The target was the NGG1p interacting factor NIF3 from Gammaproteobacteria.

Target sequence: MLKLVIFIPKTHSDQLKERLWEAGLGKQGKYENCAFTSDGIGSFKPLEGANPTIGNNFDFEKVEEHRVEMLCEEKLKEIAISTIKKYHPYEEPAYEFYKIYT

Starting nanobody, numbered sequentially along the chain: QVQLVESGGRLVQTGGSLRLSCAASGDTFSIDKVGWFRQAPGKEREFVAAIEWYGDNTYYADSVAGRFTISRDNAKNTVALQMNSLKPEDTAIYYCAARTWVSRTQTKTYWGQGTQVTVSS

A model of the two together, with the target as the first chain:
């Protein structure tokens, strides 16, 4: 069993969860549409040369994110990745899989 | 990829008003903010105003606050800049810009071709 963890802007998390549930993730016994969603604030400091320096109001700010946690059967890992890449607003989505034992 | 097309730049008299429009197309799903920048001859490009694509927050440079209003129409994928009480100092090429997320820590900015605004005495 895998635990999927995704970081996504709050504005896009509900749609992504729905697509992952449709792909078969988030099933626990006789329940479906299972997920845990946490509020969070992503923060970072650019290193020299990391980003162009064009106007501070436009370039950098904290992003209000959801941390979405969902169970994923190992056989669904590839479908989950393709779903994330399709419905996540980032070109390079932030997601991780953890092997779990229950 | 995002494409941006500005329109509405023209010659106006001091004290006049003008409305610029920016049409966004392509991967608008990844847009975080859309805004306006301007560049006068011999000067650096400067920030004017921005609006969140999926939110309600707006941002203005001090030099335009109270005179300019930015707005968004999601049904048409457009952003508008209403410019009132125009001054000769507002003369510039106005560029639409869209910020998109590449990752949690990296963004990309797309630019329009610009529209000329000239404010005469």
């Amino acid at each position: 069993m895998l635990k999927l963890v995704i970081f996504i802007p709050k504005t896009h998390s509900d749609q992504l969860k729905e697509r992952l549930w449709e792909a078969g993730l988030g099933k626990q016994g006789k329940y479906e549409n299972c997920a845990f969603t946490s509020d969070g604030i992503g923060s970072f400091k650019p290193l020299e040369g990391a980003n162009p320096t064009i106007g501070n109001n436009f370039d950098f700010e904290k992003v209000e994110e959801h941390r979405v946690e969902m169970l994923c059967e190992e056989k669904l890992k590839e479908i989950a990745i393709s779903t994330i890449k399709k419905y996540h607003p980032y070109e390079e989505p932030a997601y991780e899989f953890y092997k779990i034992y229950t | 990829q995002v494409q941006l097309v500005e329109s509405g730049g023209r010659l106006v008299q001091t004290g006049g008003s003008l409305r610029l429009s920016c049409a966004a197309s392509g991967d608008t799903f990844s847009i975080d903010k859309v805004g306006w920048f301007r560049q006068a001859p011999g000067k650096e490009r400067e920030f004017v105003a921005a609006i969140e694509w999926y939110g309600d927050n707006t941002y203005y440079a001090d030099s335009v606050a109270g005179r300019f209003t930015i707005s968004r129409d999601n049904a048409k994928n457009t952003v508008a800049l209403q410019m009132n009480s125009l001054k000769p100092e507002d003369t510039a090429i106005y560029y639409c810009a869209a910020r998109t997320w590449v990752s949690r820590t990296q963004t990309k900015t797309y630019w329009g071709q610009g529209t000329q605004v000239t404010v005469s005495s």

All structures and binding outcomes here came from computation, and none was measured.

For this binder, the swaps F29Y, D32R, T107V and T109E were predicted to be about binding-neutral. In CDR1, Tyr29 added hydrogen bonds to the target's Gln15 and Tyr87 backbone, and Arg32 turned a like-charge pairing with target Glu61 into a salt bridge. In CDR3, Val107 made only faint contact, while Glu109 put a negative charge near target Asp59, possibly offsetting the gains. The starting design remained the incumbent.

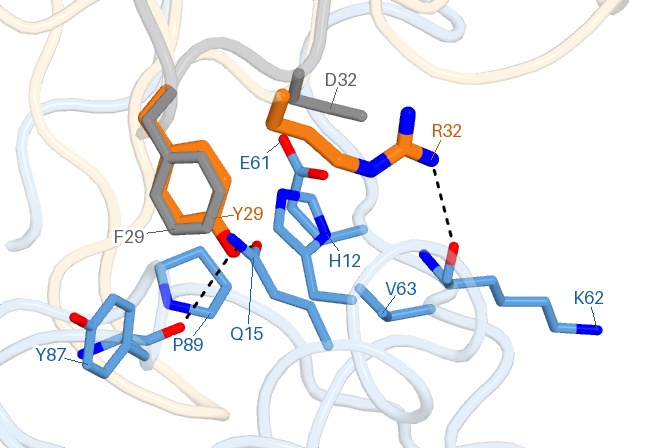
F29Y and D32R near target His12, Gln15, Glu61 and Tyr87, with old side chains gray, new ones orange and target residues blue. Each close-up shows one of several predicted models, with close polar atoms joined by dashes; the text goes by what most predictions agree on, which may be fewer bonds.

When we introduced F29I, R99Y, V102Q and Y110K, what we saw was looser predicted binding. The candidate could not be placed reliably, so its contacts were unknown. In the incumbent, Phe29 rested against the target's His12, Tyr87 and Pro89, Arg99 engaged target Phe58 and Glu61, and Val102 paired backbones with target Glu91 and Glu92. Disturbing several anchors at once may have been too costly.

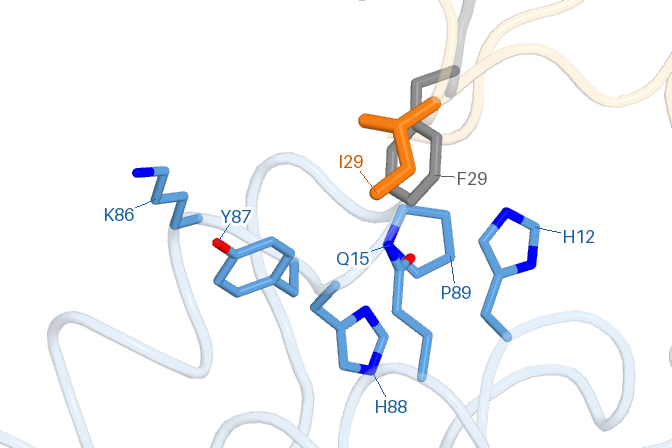
F29I beside target His12, Tyr87 and Pro89.

With G35R and A97V applied, binding was presumably reduced, and no dependable complex emerged. The binder's Gly35 in CDR1 and Ala97 in CDR3 both bordered Phe58, an aromatic residue on a target loop. Larger side chains may have taken up the room its ring needed.

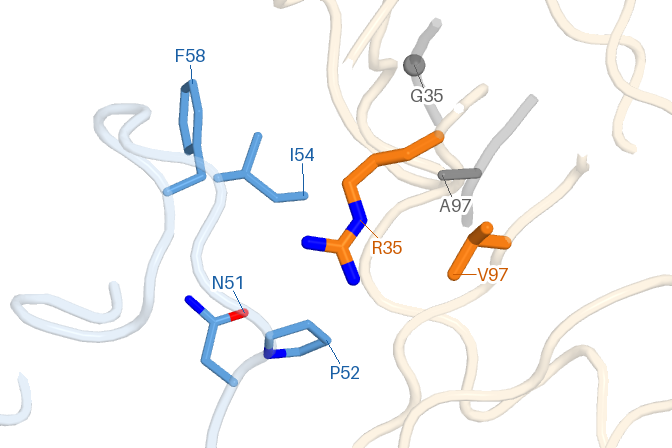
G35R and A97V around target Phe58.

If F29M, G35Y, A98V and K108V were made, the binder was expected to bind far worse. Its placement was again uncertain. Plausible costs included added bulk at Gly35 and Ala98, both at the edge of target Phe58, and removal of the charge with which Lys108 had paired with target Glu91.

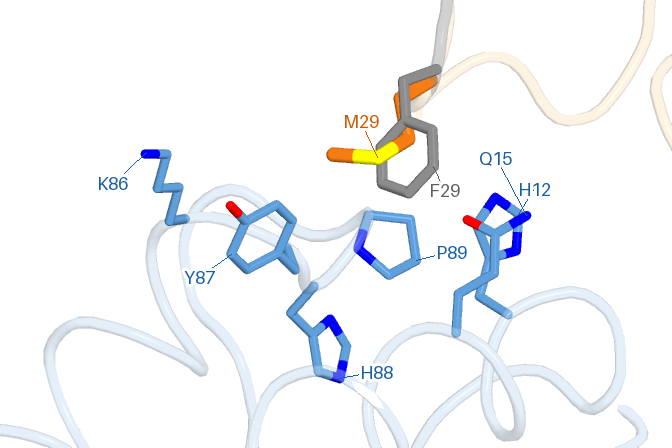
F29M beside target His12, Tyr87 and Pro89.

For this binder, E52K with K108R was predicted to help binding. In CDR2, Glu52 had faced the like-charged target Glu61, and Lys52 formed a salt bridge with it instead. In CDR3, Arg108 preserved the bridge to target Glu91. Turning repulsion into attraction seemed the likelier source of the gain, although the swaps were not tested separately. This candidate became the incumbent.

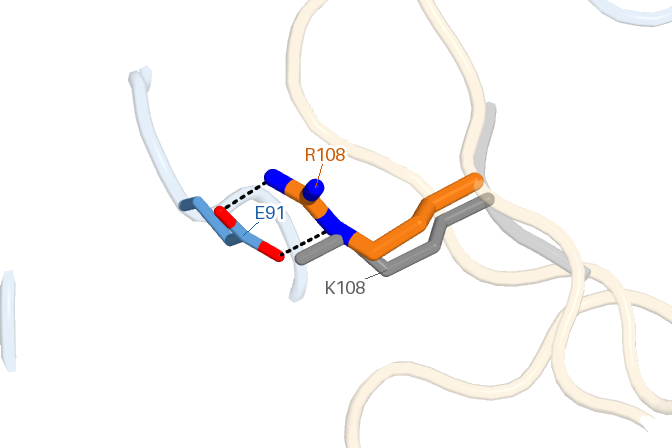
K108R beside target Glu91.

Introducing F29L, Y54D, A97G and R99N gave looser computed binding. Leu29 still lay against the target's Tyr87 and Pro89, but Asp54 in CDR2 only grazed target Thr11 and His12, which the tyrosine had covered. Gly97 offered target Phe58 little surface, Asn99 lacked the arginine's hydrogen bond to that residue's backbone, and framework Phe47 lost its contact there too. A thinner enclosure around Phe58 probably contributed.

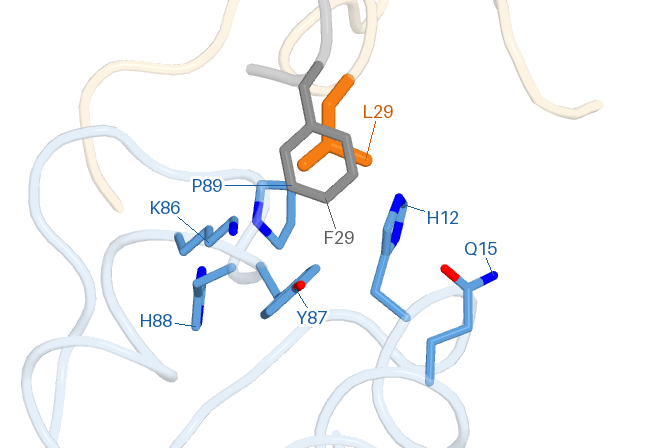
F29L beside target His12, Tyr87 and Pro89.

With F29L, R99I, S103L and R104N applied, predicted binding was greatly reduced, and the candidate found no trustworthy position. Two CDR3 arginines had been removed. Arg99 had bonded to the backbone of target Phe58, while Arg104 had lain against target Phe7, Tyr90 and Ala94 and formed a salt bridge with Glu65 on a target strand. Neither replacement offered arginine's reach or charge.

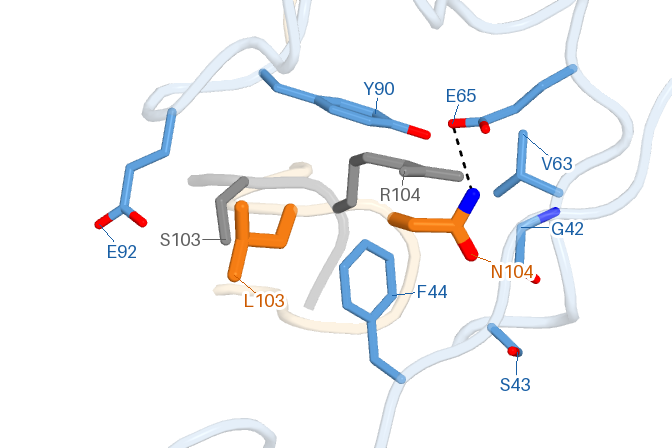
R104N and S103L near target Glu65, Tyr90 and Glu92.

If S30R and S103N were made, the binder was expected to bind better. Both serines had only brushed the target. Arg30 in CDR1 reached the backbone of the target's His88, Pro89 and Tyr90 with hydrogen bonds and lay against Pro89 and Glu91. Asn103 in CDR3 hydrogen-bonded to target Glu92. Longer polar side chains apparently suited this loop, and both swaps entered the incumbent.

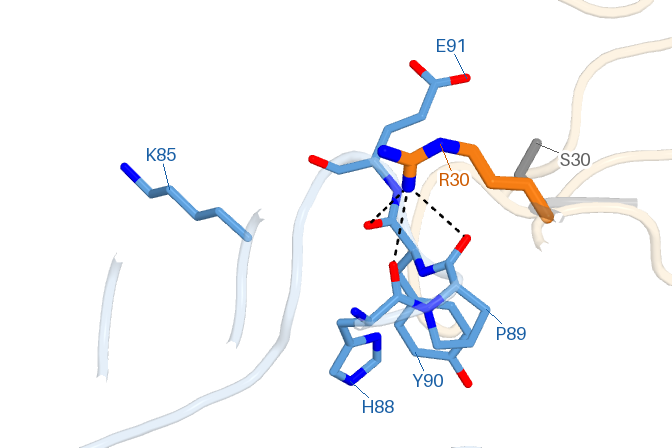
S30R beside target His88, Pro89, Tyr90 and Glu91.

For this binder, V102G with R104G was predicted to hinder binding severely. The backbone pairing of position 102 with target Glu91 and Glu92 disappeared, as did the salt bridge from position 104 to target Glu65 and the hydrogen bond from neighboring Asn103. Glycine can form backbone bonds, so the lost pairing suggested that CDR3, more flexible and stripped of two side chains, had shifted.

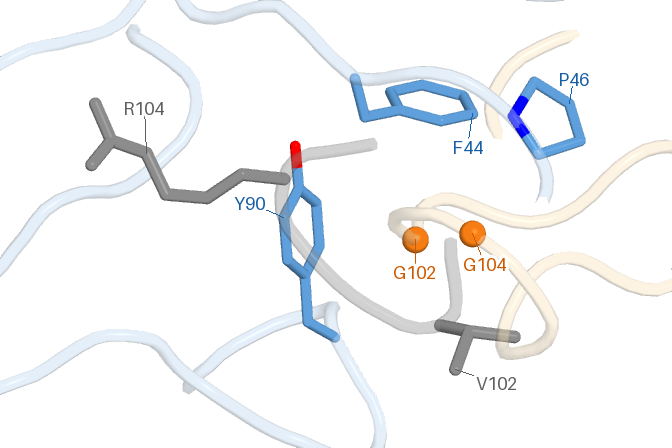
R104G and V102G near target Phe44, Pro46 and Tyr90, with the old binder laid onto the new pose.

When we introduced F29D, V34S, G35D and N103D, the modelled binding was looser. Asp29 exchanged nonpolar contact with the target's Tyr87 and Pro89 for a backbone hydrogen bond to its His12. Ser34 and Asp35 made no lasting contact, and the binder's Lys33 and Phe37 let go of target Phe58. Asp103 lost the bond to target Glu92, as might be expected when an amide becomes an acid beside another acid.

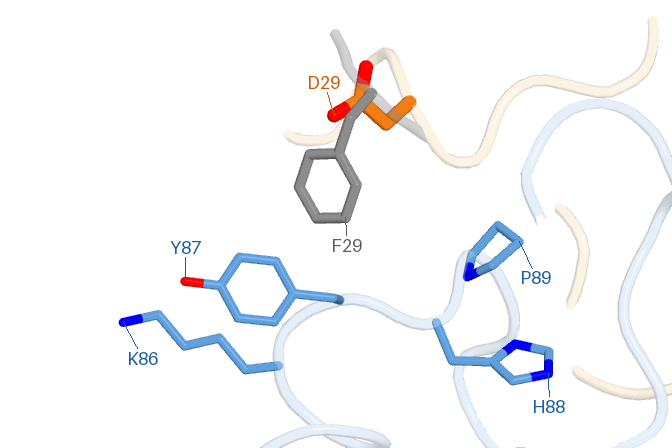
F29D beside target Tyr87 and Pro89.

With R30N and Y59F applied, binding was presumably reduced. The shorter Asn30 kept just the hydrogen bond to the backbone of target Pro89. In CDR2, Phe59 still leaned on target Asn57 but lacked the hydroxyl with which the binder's tyrosine had bonded to target Glu61. Either loss could have mattered.

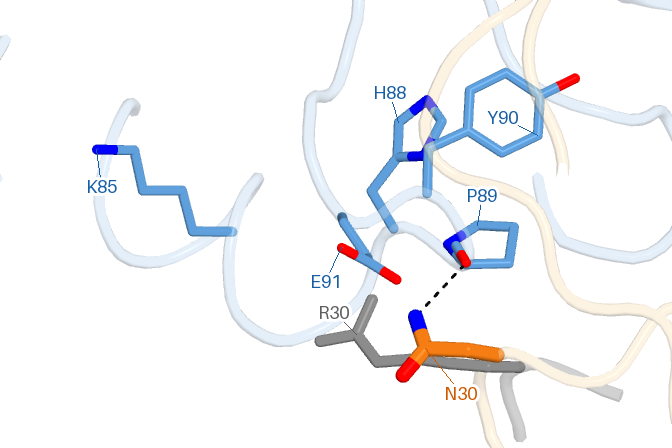
R30N beside target His88, Pro89 and Tyr90.

If G35V and N103I were made, the binder was expected to bind worse. Ile103 traded the hydrogen bond with target Glu92 for nonpolar contact with target Tyr90. Val35 pressed against target Phe58, but the binder's Phe37 and Ala97 lost their hold on it, suggesting that the added bulk had displaced the ring.

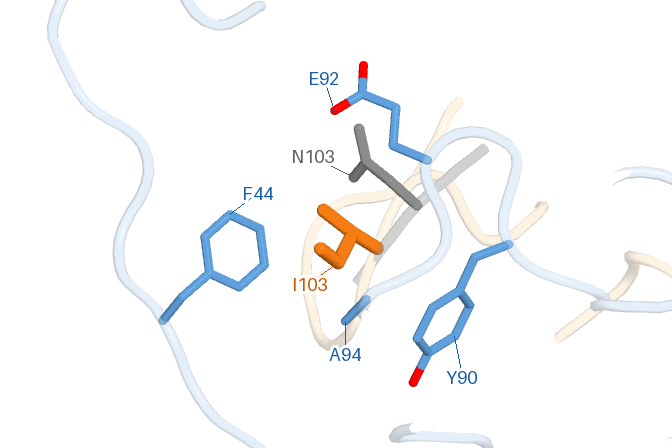
N103I near target Tyr90 and Glu92.

For this binder, F29L, D32E, T105Y and Q106D were predicted to help binding. Leu29 kept the contacts with target Tyr87 and Pro89, and Tyr105 in CDR3 lay against target Phe44, as threonine had. Asp106 merely skimmed target Asn51, and Glu32 brought a like charge near target Glu61. An aromatic ring may have suited Phe44, but the contacts did not clearly explain the gain. All four swaps were carried forward in the new incumbent.

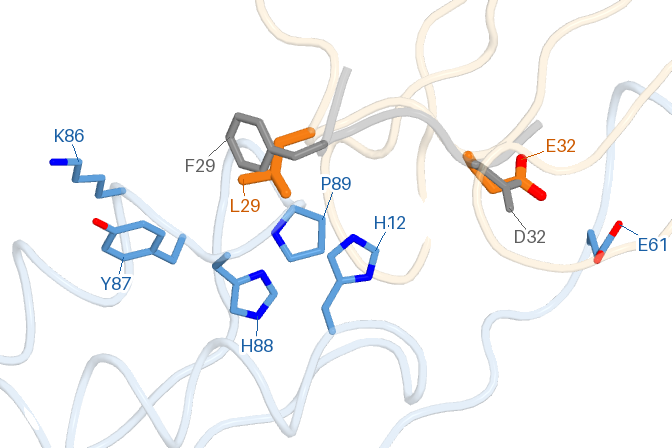
F29L and D32E near target Glu61, Tyr87 and Pro89.

Introducing Y59K, V102P, N103S and R108E gave much looser predicted binding. Lys59 formed a salt bridge with target Glu61, but the binder's Lys33 lost its own. Pro102, lacking a backbone NH, gave up the pairing with target Glu91 and Glu92 and lay instead against target Phe44, Phe60 and Tyr90. Ser103 made no hydrogen bond, and Glu108 replaced attraction to Glu91 with repulsion. The CDR3 swaps thus undid much of the grip on this acidic loop.

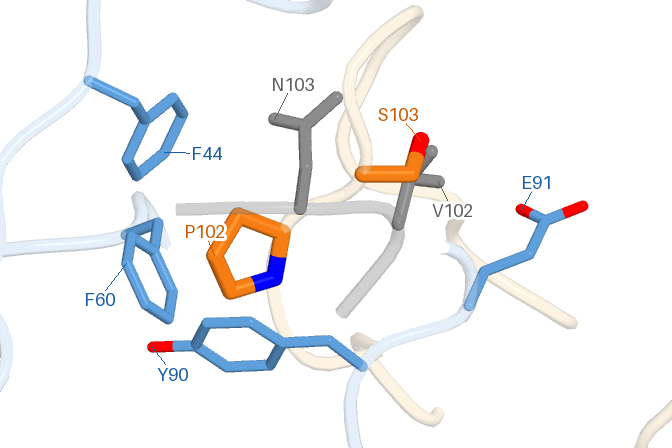
V102P and N103S near target Phe44, Phe60, Tyr90 and Glu91, with the old binder laid onto the new pose.

With Y54F and R99Y applied, binding was presumably reduced. Phe54 covered target Thr11 and His12 much as tyrosine had. Tyr99 lay against target Phe58 and Phe60 but surrendered the arginine's hydrogen bonds to the backbone of Phe58 and Asp59, along with its salt bridge to that aspartate. Those polar losses were the likelier cause.

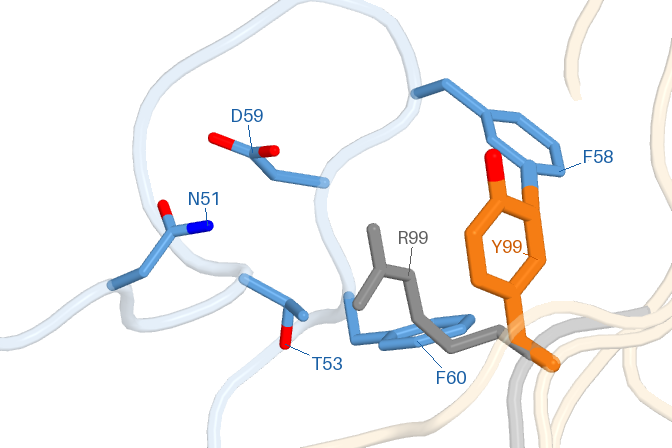
R99Y beside target Phe58, Asp59 and Phe60.

If K52P, Y59R, V102H and N103H were made, the binder was expected to bind far worse. Pro52 abandoned the salt bridge to target Glu61, while Arg59 bonded to the backbone of target Asn57 and the binder's Lys33 ceased to. His102 retained the backbone pairing but not valine's snug fit against target Glu91 and Glu92, and His103 touched Glu92 without a hydrogen bond. Backbone pairing alone was apparently insufficient to offset these losses.

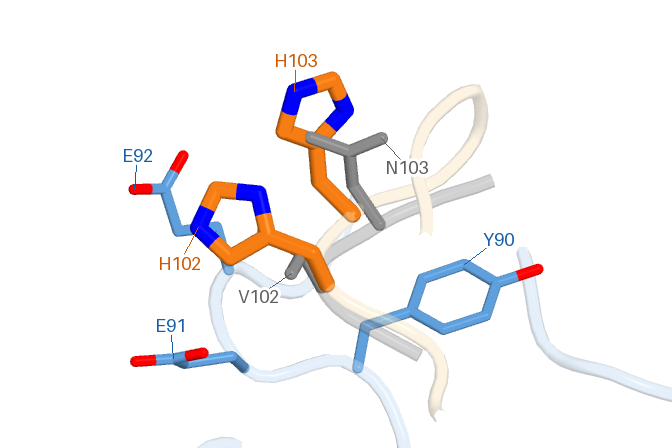
V102H and N103H beside target Tyr90, Glu91 and Glu92.

For this binder, L29Y, A50V, Y54D and R104F were predicted to hinder binding. Tyr29 only skirted target Tyr87 and Pro89, Val50 in CDR2 stayed against target Phe58, and Asp54 lost contact with target His12. Phe104 found neighbors in the target's Phe44 and Val63 but could not form a salt bridge with its Glu65, and the binder's Lys33 lost its bridge to target Glu61. The new nonpolar contacts seemingly did not compensate.

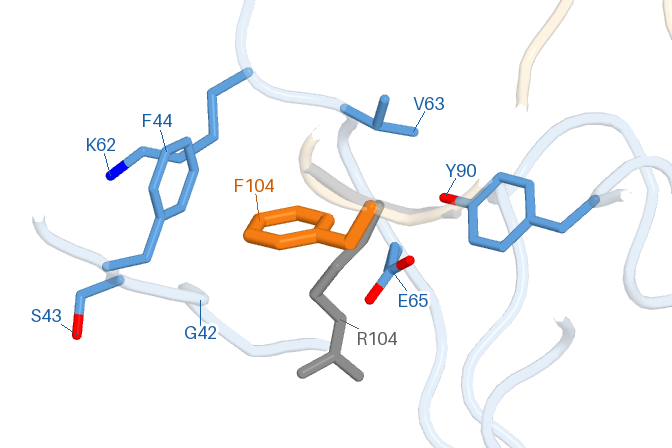
R104F near target Phe44, Val63 and Glu65.

The best design overall was this incumbent, carrying F29L, S30R, D32E, E52K, S103N, T105Y, Q106D and K108R. It was predicted to bind far better than the start, with a moderately confident interface.

Final sequence: QVQLVESGGRLVQTGGSLRLSCAASGDTLRIEKVGWFRQAPGKEREFVAAIKWYGDNTYYADSVAGRFTISRDNAKNTVALQMNSLKPEDTAIYYCAARTWVNRYDTRTYWGQGTQVTVSS

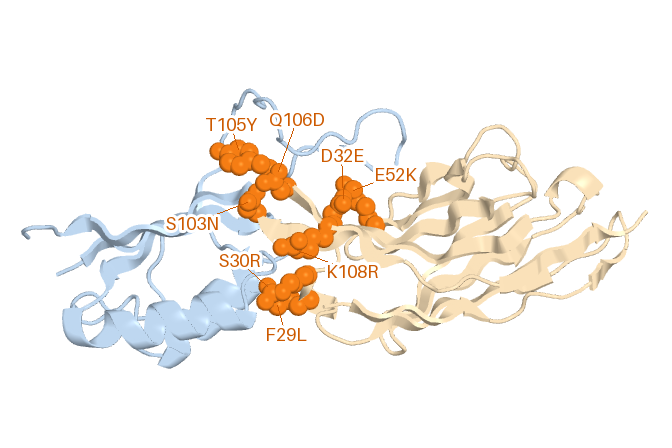
The final complex, with the target pale blue, the binder pale orange and side chains differing from the start as orange spheres.

The predictions favored a binder that enclosed the target's Phe58 while meeting its acidic residues with positive charge, although grouped swaps left each position's share uncertain. The enclosure drew on the binder's Lys33, Phe37, Phe47, Ala50, Ala97 and Arg99, with Gly35 leaving room. Binder Lys33 and Lys52 paired with target Glu61, Arg99 with Asp59, Arg104 with Glu65, and Arg108 with Glu91. Charge matching was not a universal rule, since the best design held Glu32 near target Glu61.

Along the target's loop from His88 to Glu92, the models favored backbone pairing through the binder's Trp101 and Val102, a long hydrogen-bond donor at position 30 and an amide at 103. Nonpolar or aromatic side chains completed the interface, with binder Leu29 on target Tyr87 and Pro89, Tyr54 on Thr11 and His12, Tyr59 on Asn57, and Tyr105 on Phe44. The predictions argued against enlarging the binder's Gly35, replacing Arg99 or Arg104, putting glycine or proline at 102, and placing acids at 54, 103 or 108.